# Mutating a nanobody against a SinR family protein

The target, a SinR family protein from Gammaproteobacteria (possibly a single domain of it): MKVYQINYDLRNQRDYERLHEKIQSLGNWAHVLNSCWIIESNMTAAQIRNALAAVMDHDDGLLVTRLTGEAAWDNLDQDGTLNSWLKSTLSNAA

The starting binder, a 124-residue nanobody: QVQLVESGGGLVQAGGSLRLSCAASRRLTAIDESAWFRQAPGKEREFVAKIKYFSGTTTYGDSVKGRFTISRDNAEYLVYLQMDSLKPEDTAVYYCAAYRLVFSRNPNPGFNYWGQGTQVTVSS

Predicted starting complex, target first:
């Protein structure tokens, strides 16, 4: 199971709902920041990019990065459930 | 620790207008929906309006449709309720709420963040 960070900029036509639904269909996910998601998937980065680009405009920005597990963060949630999810998920990144 | 804070409430004559604002006490990101609810004395809490934060899609309660408008500022977490053609029946404490669906299998469905409320009083 691979772990990816997804970042995007929707620029002109901003159909966030279609993009969010597509991201959620790709595997276990966390919506970490407004335009930043982490997912678990067996897909390659290129396959993930192609799936997301299909519901985005050609001038939107998109970056898909495979994670190695080392990470630090601040001020992501109030109750610690996202923190626990991140620690568990990132420990499985390789 | 994040609290939503309402402002803009007060006393207004029937037929008048008010604009309510809702801000977060510290930075709040990845919000899916924001909403306004109201509660008059002795009544149950009533849904007023909601907005899907990213798409801007809005839904209104039947009693306020056509008179109230919910909106938000994309640059910061700020949510507004424009209330026009106010009636004495609109008198209530108005609450701001937000829902964040953070990860798959979120164990806490429903609105996660609430304000303490602001009083709106509409006089004849």
């Amino acid at each position: 199971m691979k772990v990816y960070q997804i970042n995007y900029d929707l620029r002109n036509q901003r159909d966030y709902e279609r993009l969010h639904e597509k991201i959620q269909s790709l595997g276990n996910w966390a919506h970490v920041l407004n335009s930043c998601w982490i997912i678990e998937s067996n897909m390659t980065a290129a396959q993930i990019r192609n799936a997301l680009a299909a519901v985005m405009d050609h001038d939107d920005g998109l970056l898909v990065t495979r994670l190695t597990g080392e990470a630090a963060w601040d001020n992501l949630d109030q109750d610690g459930t996202l923190n626990s999810w991140l620690k568990s998920t990132l420990s499985n990144a390789a | 620790q994040v609290q939503l804070v309402e402002s803009g409430g007060g006393l207004v004559q029937a037929g008048g207008s008010l604009r309510l604002s809702c801000a977060a006490s510290r930075r709040l990101t990845a919000i899916d929906e924001s909403a306004w609810f109201r509660q008059a004395p002795g009544k149950e809490r009533e849904f007023v309006a909601k907005i899907k934060y990213f798409s801007g899609t809005t839904t209104y309660g039947d009693s306020v449709k056509g008179r109230f408008t919910i909106s938000r500022d994309n640059a910061e977490y700020l949510v507004y309720l424009q209330m026009d053609s106010l009636k004495p029946e609109d008198t209530a404490v108005y609450y701001c709420a937000a829902y964040r669906l953070v990860f798959s299998r979120n164990p806490n469905p429903g609105f996660n963040y609430w304000g303490q409320g602001t009083q709106v009083t509409v006089s004849s």

The site on the target centered on a strand running from W29 to L33, with N28 and N34 at its ends. Nearby lay a helix carrying Y16, E17 and H20, a loop from N75 to Q78, and a helix carrying T81, L82 and W85. Numbering is sequential along each chain and follows no antibody scheme.

Every structure and every effect on binding described here was computed, and none was measured. Each candidate added mutations to the working design, the best nanobody up to that point, and was compared with it.

1. The mutation A30→V enlarged a CDR1 residue that lay against target H31 and made a backbone hydrogen bond to target N34. Predicted binding was about unchanged, so the starting nanobody remained the working design. Valine reached target L33, but the hydrogen bond disappeared, as did the contact between binder T29 and target N34. The gains and losses may have cancelled.

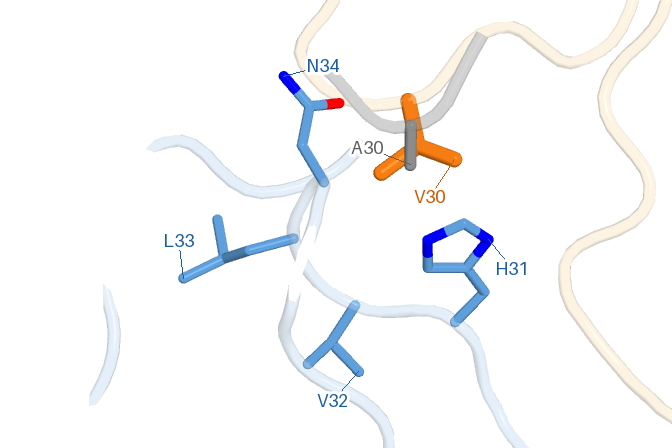
A30→V beside target H31, L33 and N34, with the old side chain in gray, the new one in orange and target residues in blue. These views use one predicted model apiece and draw its polar contacts as dashes; the text counts only contacts that most of the models share.

2. In CDR3, F103→I replaced an aromatic ring that rested on target A30, T81, L82 and W85. This candidate was a better predicted binder and became the working design. Isoleucine kept those contacts except L82, and the binder's own A30 now touched target L33. A compact, branched side chain probably fitted this largely hydrophobic patch more comfortably than the ring.

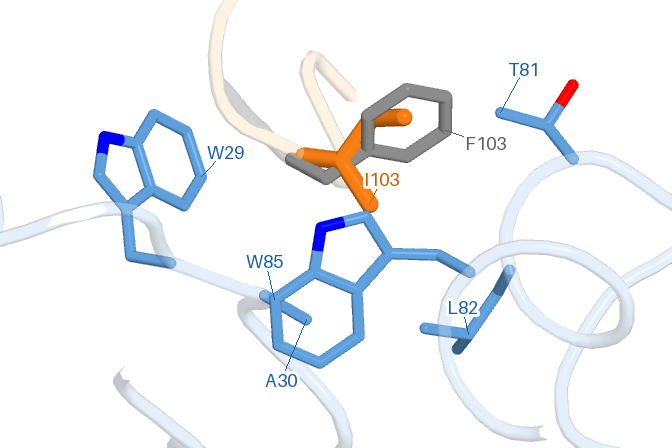
F103→I among target A30, T81, L82 and W85.

3. F54→H altered the CDR2 residue nestled among target Y16, H20, H31 and N34. The result was a poorer predicted binder. Histidine held only Y16 and H20, the salt bridge from binder K52 to target E17 broke, and CDR1 lost touch with target L33. The smaller, more polar ring seemed unable to span the space that phenylalanine had filled.

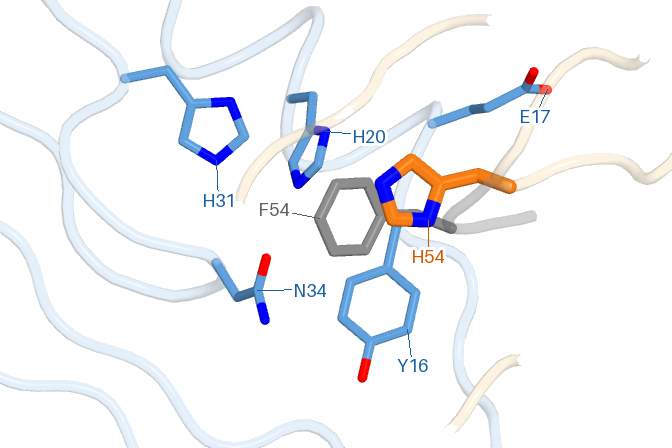
F54→H with target Y16, E17, H20, H31 and N34.

4. V102→I added a carbon to a CDR3 residue that paired backbone to backbone with target H31 and leaned on target T81 and L82. It made no real difference to predicted binding and was not kept. Isoleucine made the same contacts, consistent with a backbone pairing that either side chain could support.

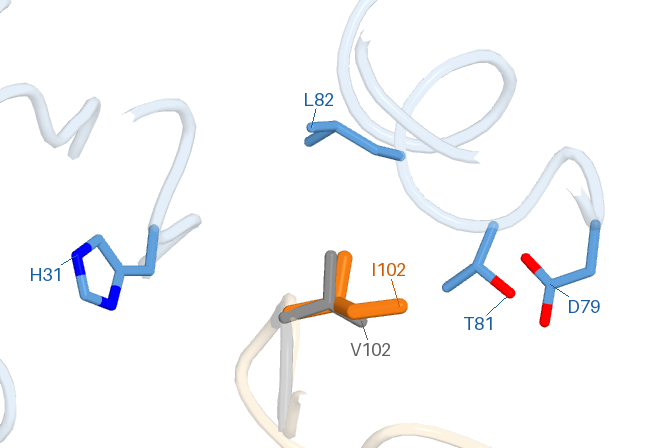
V102→I next to target H31, T81 and L82.

5. This candidate combined S55→F and R100→G. The serine had only grazed target E17, while the arginine hydrogen-bonded to the backbone of target H31, V32 and L76. It was a far poorer predicted binder, and no reliable complex emerged. Glycine would remove the arginine's bonds and could loosen CDR3, although the new bulk at 55 may also have contributed.

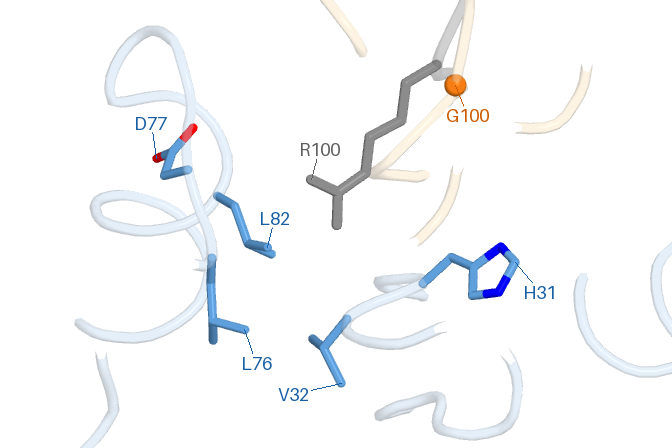
R100→G near target H31, V32 and L76.

6. A30→S, I103→W and S104→T came together. Binder A30 had contacted target H31, L33 and N34, and I103 sat on target A30, T81 and W85. S104 hydrogen-bonded to target N28 and the backbone of target W29. The combination was a much poorer predicted binder, whose position on the target was uncertain. Tryptophan or threonine may have crowded the closely fitted CDR3, but no single mutation could be blamed.

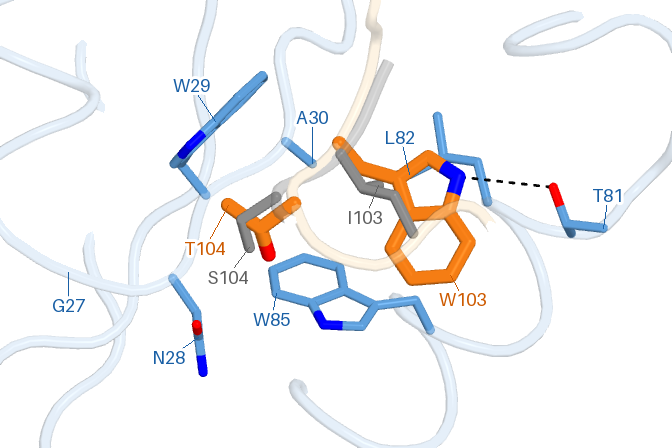
I103→W and S104→T with target N28, W29, A30, T81 and W85.

7. I31→V, V102→L and R105→S were applied at once. Binder I31 had no lasting target contact, V102 met target H31, T81 and L82, and R105 hydrogen-bonded to target N28. Together they gave a better predicted binder, and all were carried into the working design. Leucine preserved valine's contacts, while V31 and S105 made no consistent ones. Binder A30 lost target L33, and R100 kept only its bond to target L76. The contacts did not explain the improvement.

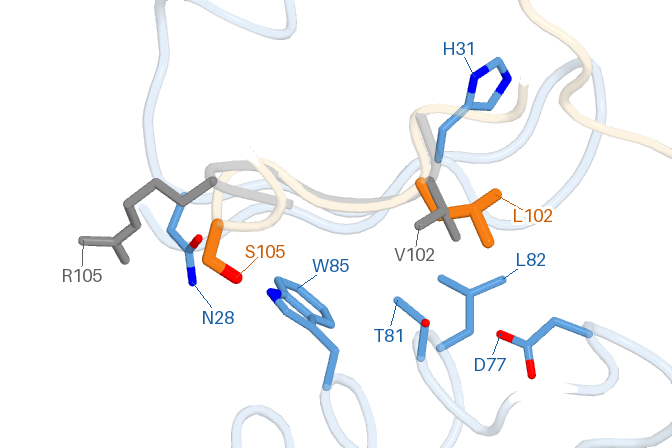
V102→L and R105→S near target N28, H31, T81 and L82.

8. F54→I and S55→F changed CDR2, and Y113→Q changed CDR3. F54 had touched target Y16, H20, H31 and N34, S55 brushed target E17, and Y113 lay on target Q78. This was a far poorer predicted binder. Glutamine added a hydrogen bond to Q78, but isoleucine traded all of F54's partners for E17, F55 found no stable partner, and binder K52 lost its salt bridge. Removing the ring at 54 was a plausible cause, though it was not isolated here.

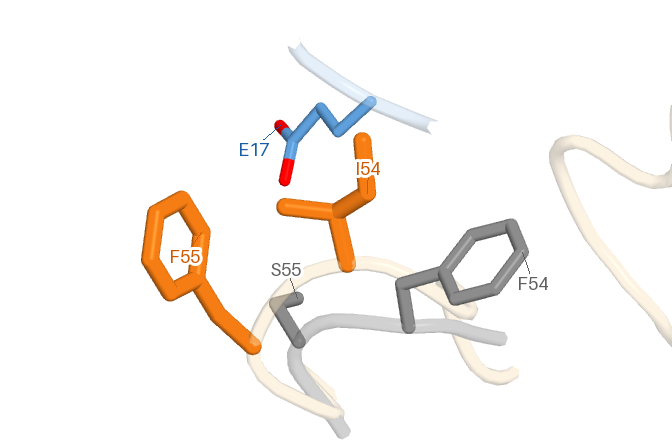
F54→I and S55→F near target E17, with the old binder superimposed on the new pose.

9. L102→I, I103→F and F111→Y all fell in CDR3. L102 had contacted target H31, T81 and L82, I103 touched target A30, T81 and W85, and F111 made no regular contact. The candidate came out a much poorer predicted binder. Its contacts shifted little: position 102 lost T81, and binder A30 regained target L33. Restoring phenylalanine at 103 may have undone the earlier gain, but the contacts did not account for so large a drop.

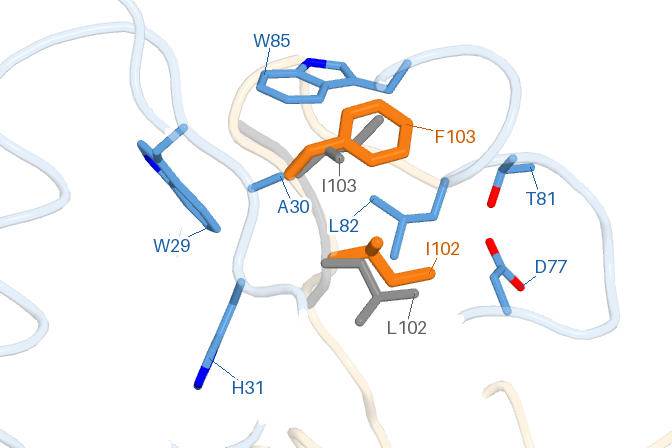
L102→I and I103→F beside target H31, T81, L82 and W85.

10. R100→N shortened the side chain that hydrogen-bonded to the backbone of target L76. This mutation alone produced a far poorer predicted binder. Asparagine made no persistent contact with the target. It can donate hydrogen bonds, but it probably lacked the reach of arginine, whose long chain carries a charged guanidinium group well suited to backbone carbonyls.

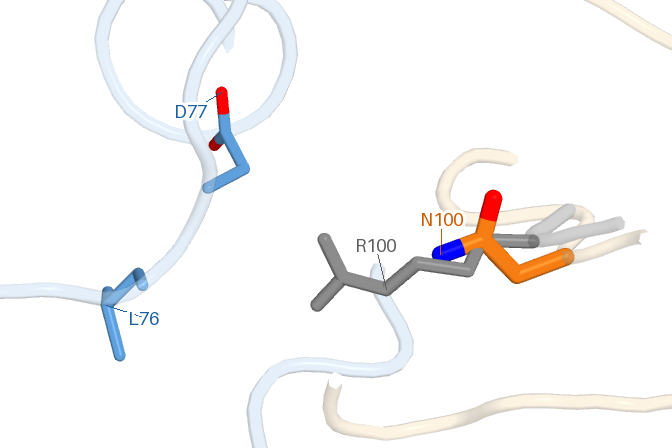
R100→N near target L76 and D77.

11. F54→L put an aliphatic side chain in place of the ring lying among target Y16, H20, H31 and N34. The candidate was a poorer predicted binder. Leucine touched only Y16, and the salt bridge between binder K52 and target E17 was lost again. Hydrophobicity alone apparently did not suffice where the target's rings offered room for a broad, flat partner.

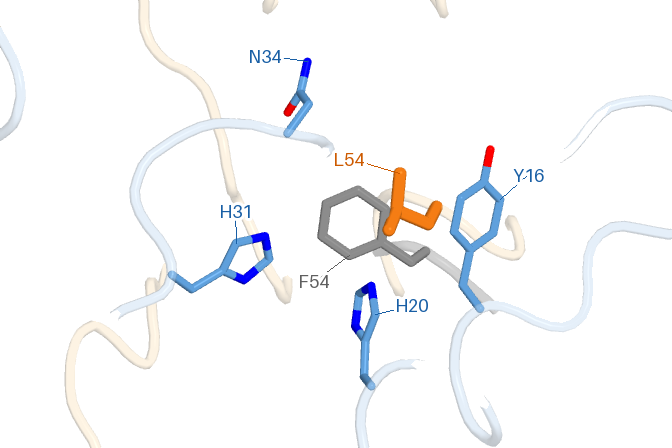
F54→L among target Y16, H20, H31 and N34.

12. A30→V returned, this time with D32→T. The alanine had touched target H31 and made a backbone hydrogen bond to target N34, while the aspartate had no steady partner on the target. The pair made a better predicted binder, which became the working design. Valine added target L33 and now kept the hydrogen bond, while threonine made no consistent contact. Since valine alone had been neutral in candidate 1, the threonine or the mutations adopted since then may have helped CDR1 accommodate it.

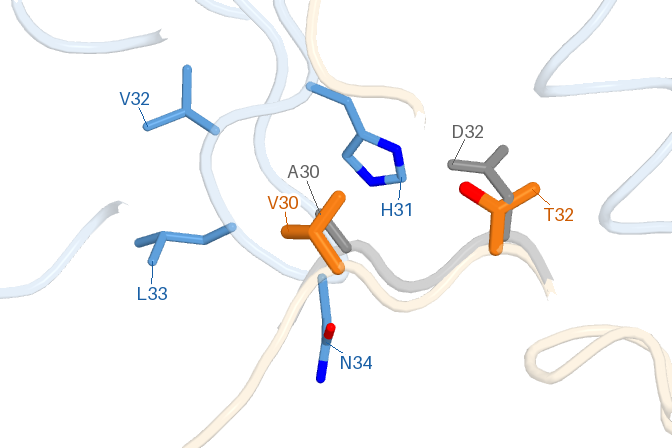
A30→V and D32→T with target H31, V32, L33 and N34.

13. T29→N changed a residue resting on target N34, and T57→K one that just skimmed target E17. This candidate was neither a better nor a poorer predicted binder, and the working design stayed as it was. Lysine formed a salt bridge with E17, but asparagine only brushed target L33, N34 and N75, and binder V2 lost a backbone hydrogen bond to target Q78. Those losses may have offset the new charge pair.

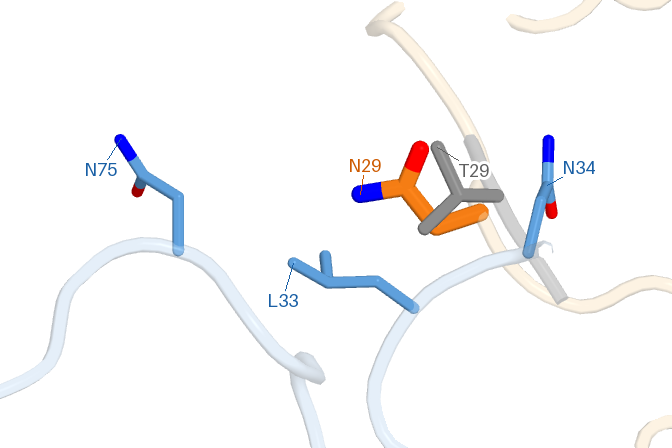
T29→N beside target L33, N34 and N75.

14. I103→R placed a charge where isoleucine had met target A30, T81 and W85, and Y113→V removed the ring on target Q78. A poorer predicted binder resulted. Arginine hydrogen-bonded to T81 and reached target L82, but valine scarcely met Q78. Binder V2, L102 and S104 also lost interactions with target Q78, T81 and N28, respectively. Either a charge in a hydrophobic patch or the missing tyrosine could have been responsible.

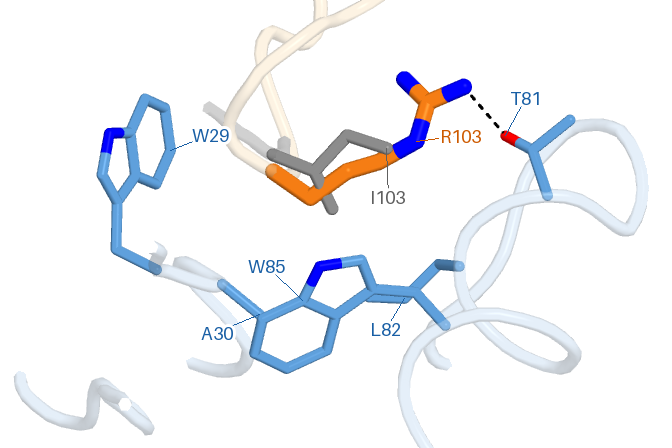
I103→R among target A30, T81, L82 and W85.

15. Y53→W, at a position without sustained target contact, was paired with I103→F, at the patch formed by target A30, T81 and W85. The candidate was a poorer predicted binder. Tryptophan found no lasting partner either. Phenylalanine picked up target L82, while binder L102 lost target T81, suggesting that the ring nudged its neighbor aside. That agreed with candidate 2, though an effect of the tryptophan could not be excluded.

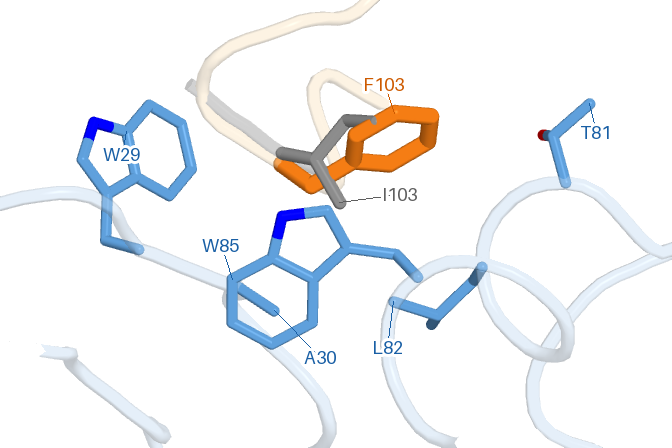
I103→F against target A30, T81, L82 and W85.

16. F54→R and L101→N made both positions polar. F54 had contacted target Y16, H20, H31 and N34, and L101 lay on target W29. These mutations yielded a poorer predicted binder. Arginine hydrogen-bonded to Y16 and the backbone of N34 but left both histidines, while asparagine stayed on W29. Binder R26 gained a hydrogen bond to target Q78 as V2 lost one. The new polar bonds probably did not repay the lost hydrophobic packing.

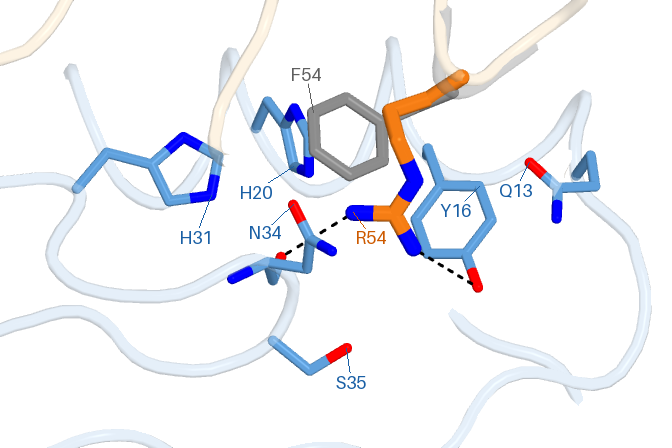
F54→R with target Y16, H20, H31 and N34.

17. V30→L lengthened the residue that touched target H31 and L33 and hydrogen-bonded through its backbone to target N34. The longer version was a poorer predicted binder. Leucine spread across target H31 to N34, but that hydrogen bond vanished. Binder F54 also lost N34, and V2 and R100 lost their bonds to target Q78 and L76. The extra bulk likely pushed the nanobody slightly out of place.

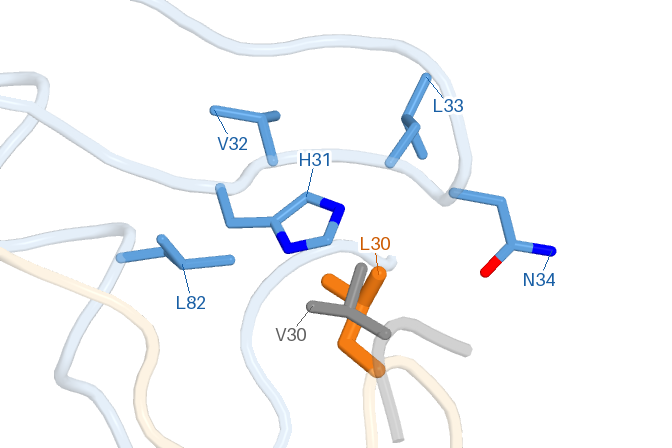
V30→L along target H31, V32, L33 and N34.

18. S55→L and T57→G changed residues that lightly touched target E17, and R100→K replaced the hydrogen-bond donor to target L76. This candidate was a far poorer predicted binder, with no dependable docking arrangement. Lysine kept the positive charge but lacked arginine's flat, multi-donor tip. That may have mattered, given candidate 10, although the CDR2 mutations were not tested separately.

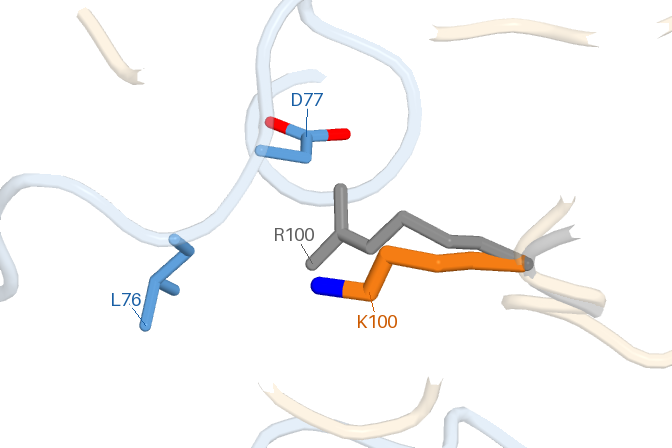
R100→K near target L76 and D77.

The best design overall was candidate 12, a far better predicted binder than the starting nanobody, although its modelled interface was only moderately confident. It carried A30→V, I31→V, D32→T, V102→L, F103→I and R105→S.

Its sequence: QVQLVESGGGLVQAGGSLRLSCAASRRLTVVTESAWFRQAPGKEREFVAKIKYFSGTTTYGDSVKGRFTISRDNAEYLVYLQMDSLKPEDTAVYYCAAYRLLISSNPNPGFNYWGQGTQVTVSS

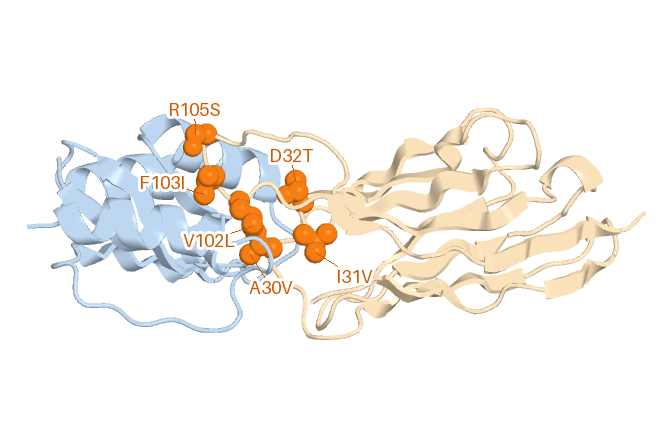
The whole final complex, with the target in pale blue, the binder in pale orange and the side chains that differ from the start as orange spheres.

For this target, the predictions favored a CDR3 that paired with the exposed strand, binder 102 with target H31 and binder S104 with target W29. They favored leucine at 101 against target W29, an aliphatic residue at 102, and isoleucine over phenylalanine at 103, against target A30, T81 and W85. On either side, they favored arginine at 100 to reach the backbone of target L76, and phenylalanine at 54 among target Y16, H20, H31 and N34. Binder K52 on target E17 and Y113 on target Q78 completed the interface, though neither was tested alone. Position 30 suited a small side chain, alanine or valine, with its backbone bond to target N34 intact.

The changes to avoid, by these predictions, were replacing F54 or R100 and putting anything as large as leucine at 30. Bulky or charged residues at 103 also fared poorly, though tryptophan and arginine appeared only alongside other mutations. Extra contacts did not reliably improve predicted binding when they came at the expense of existing ones.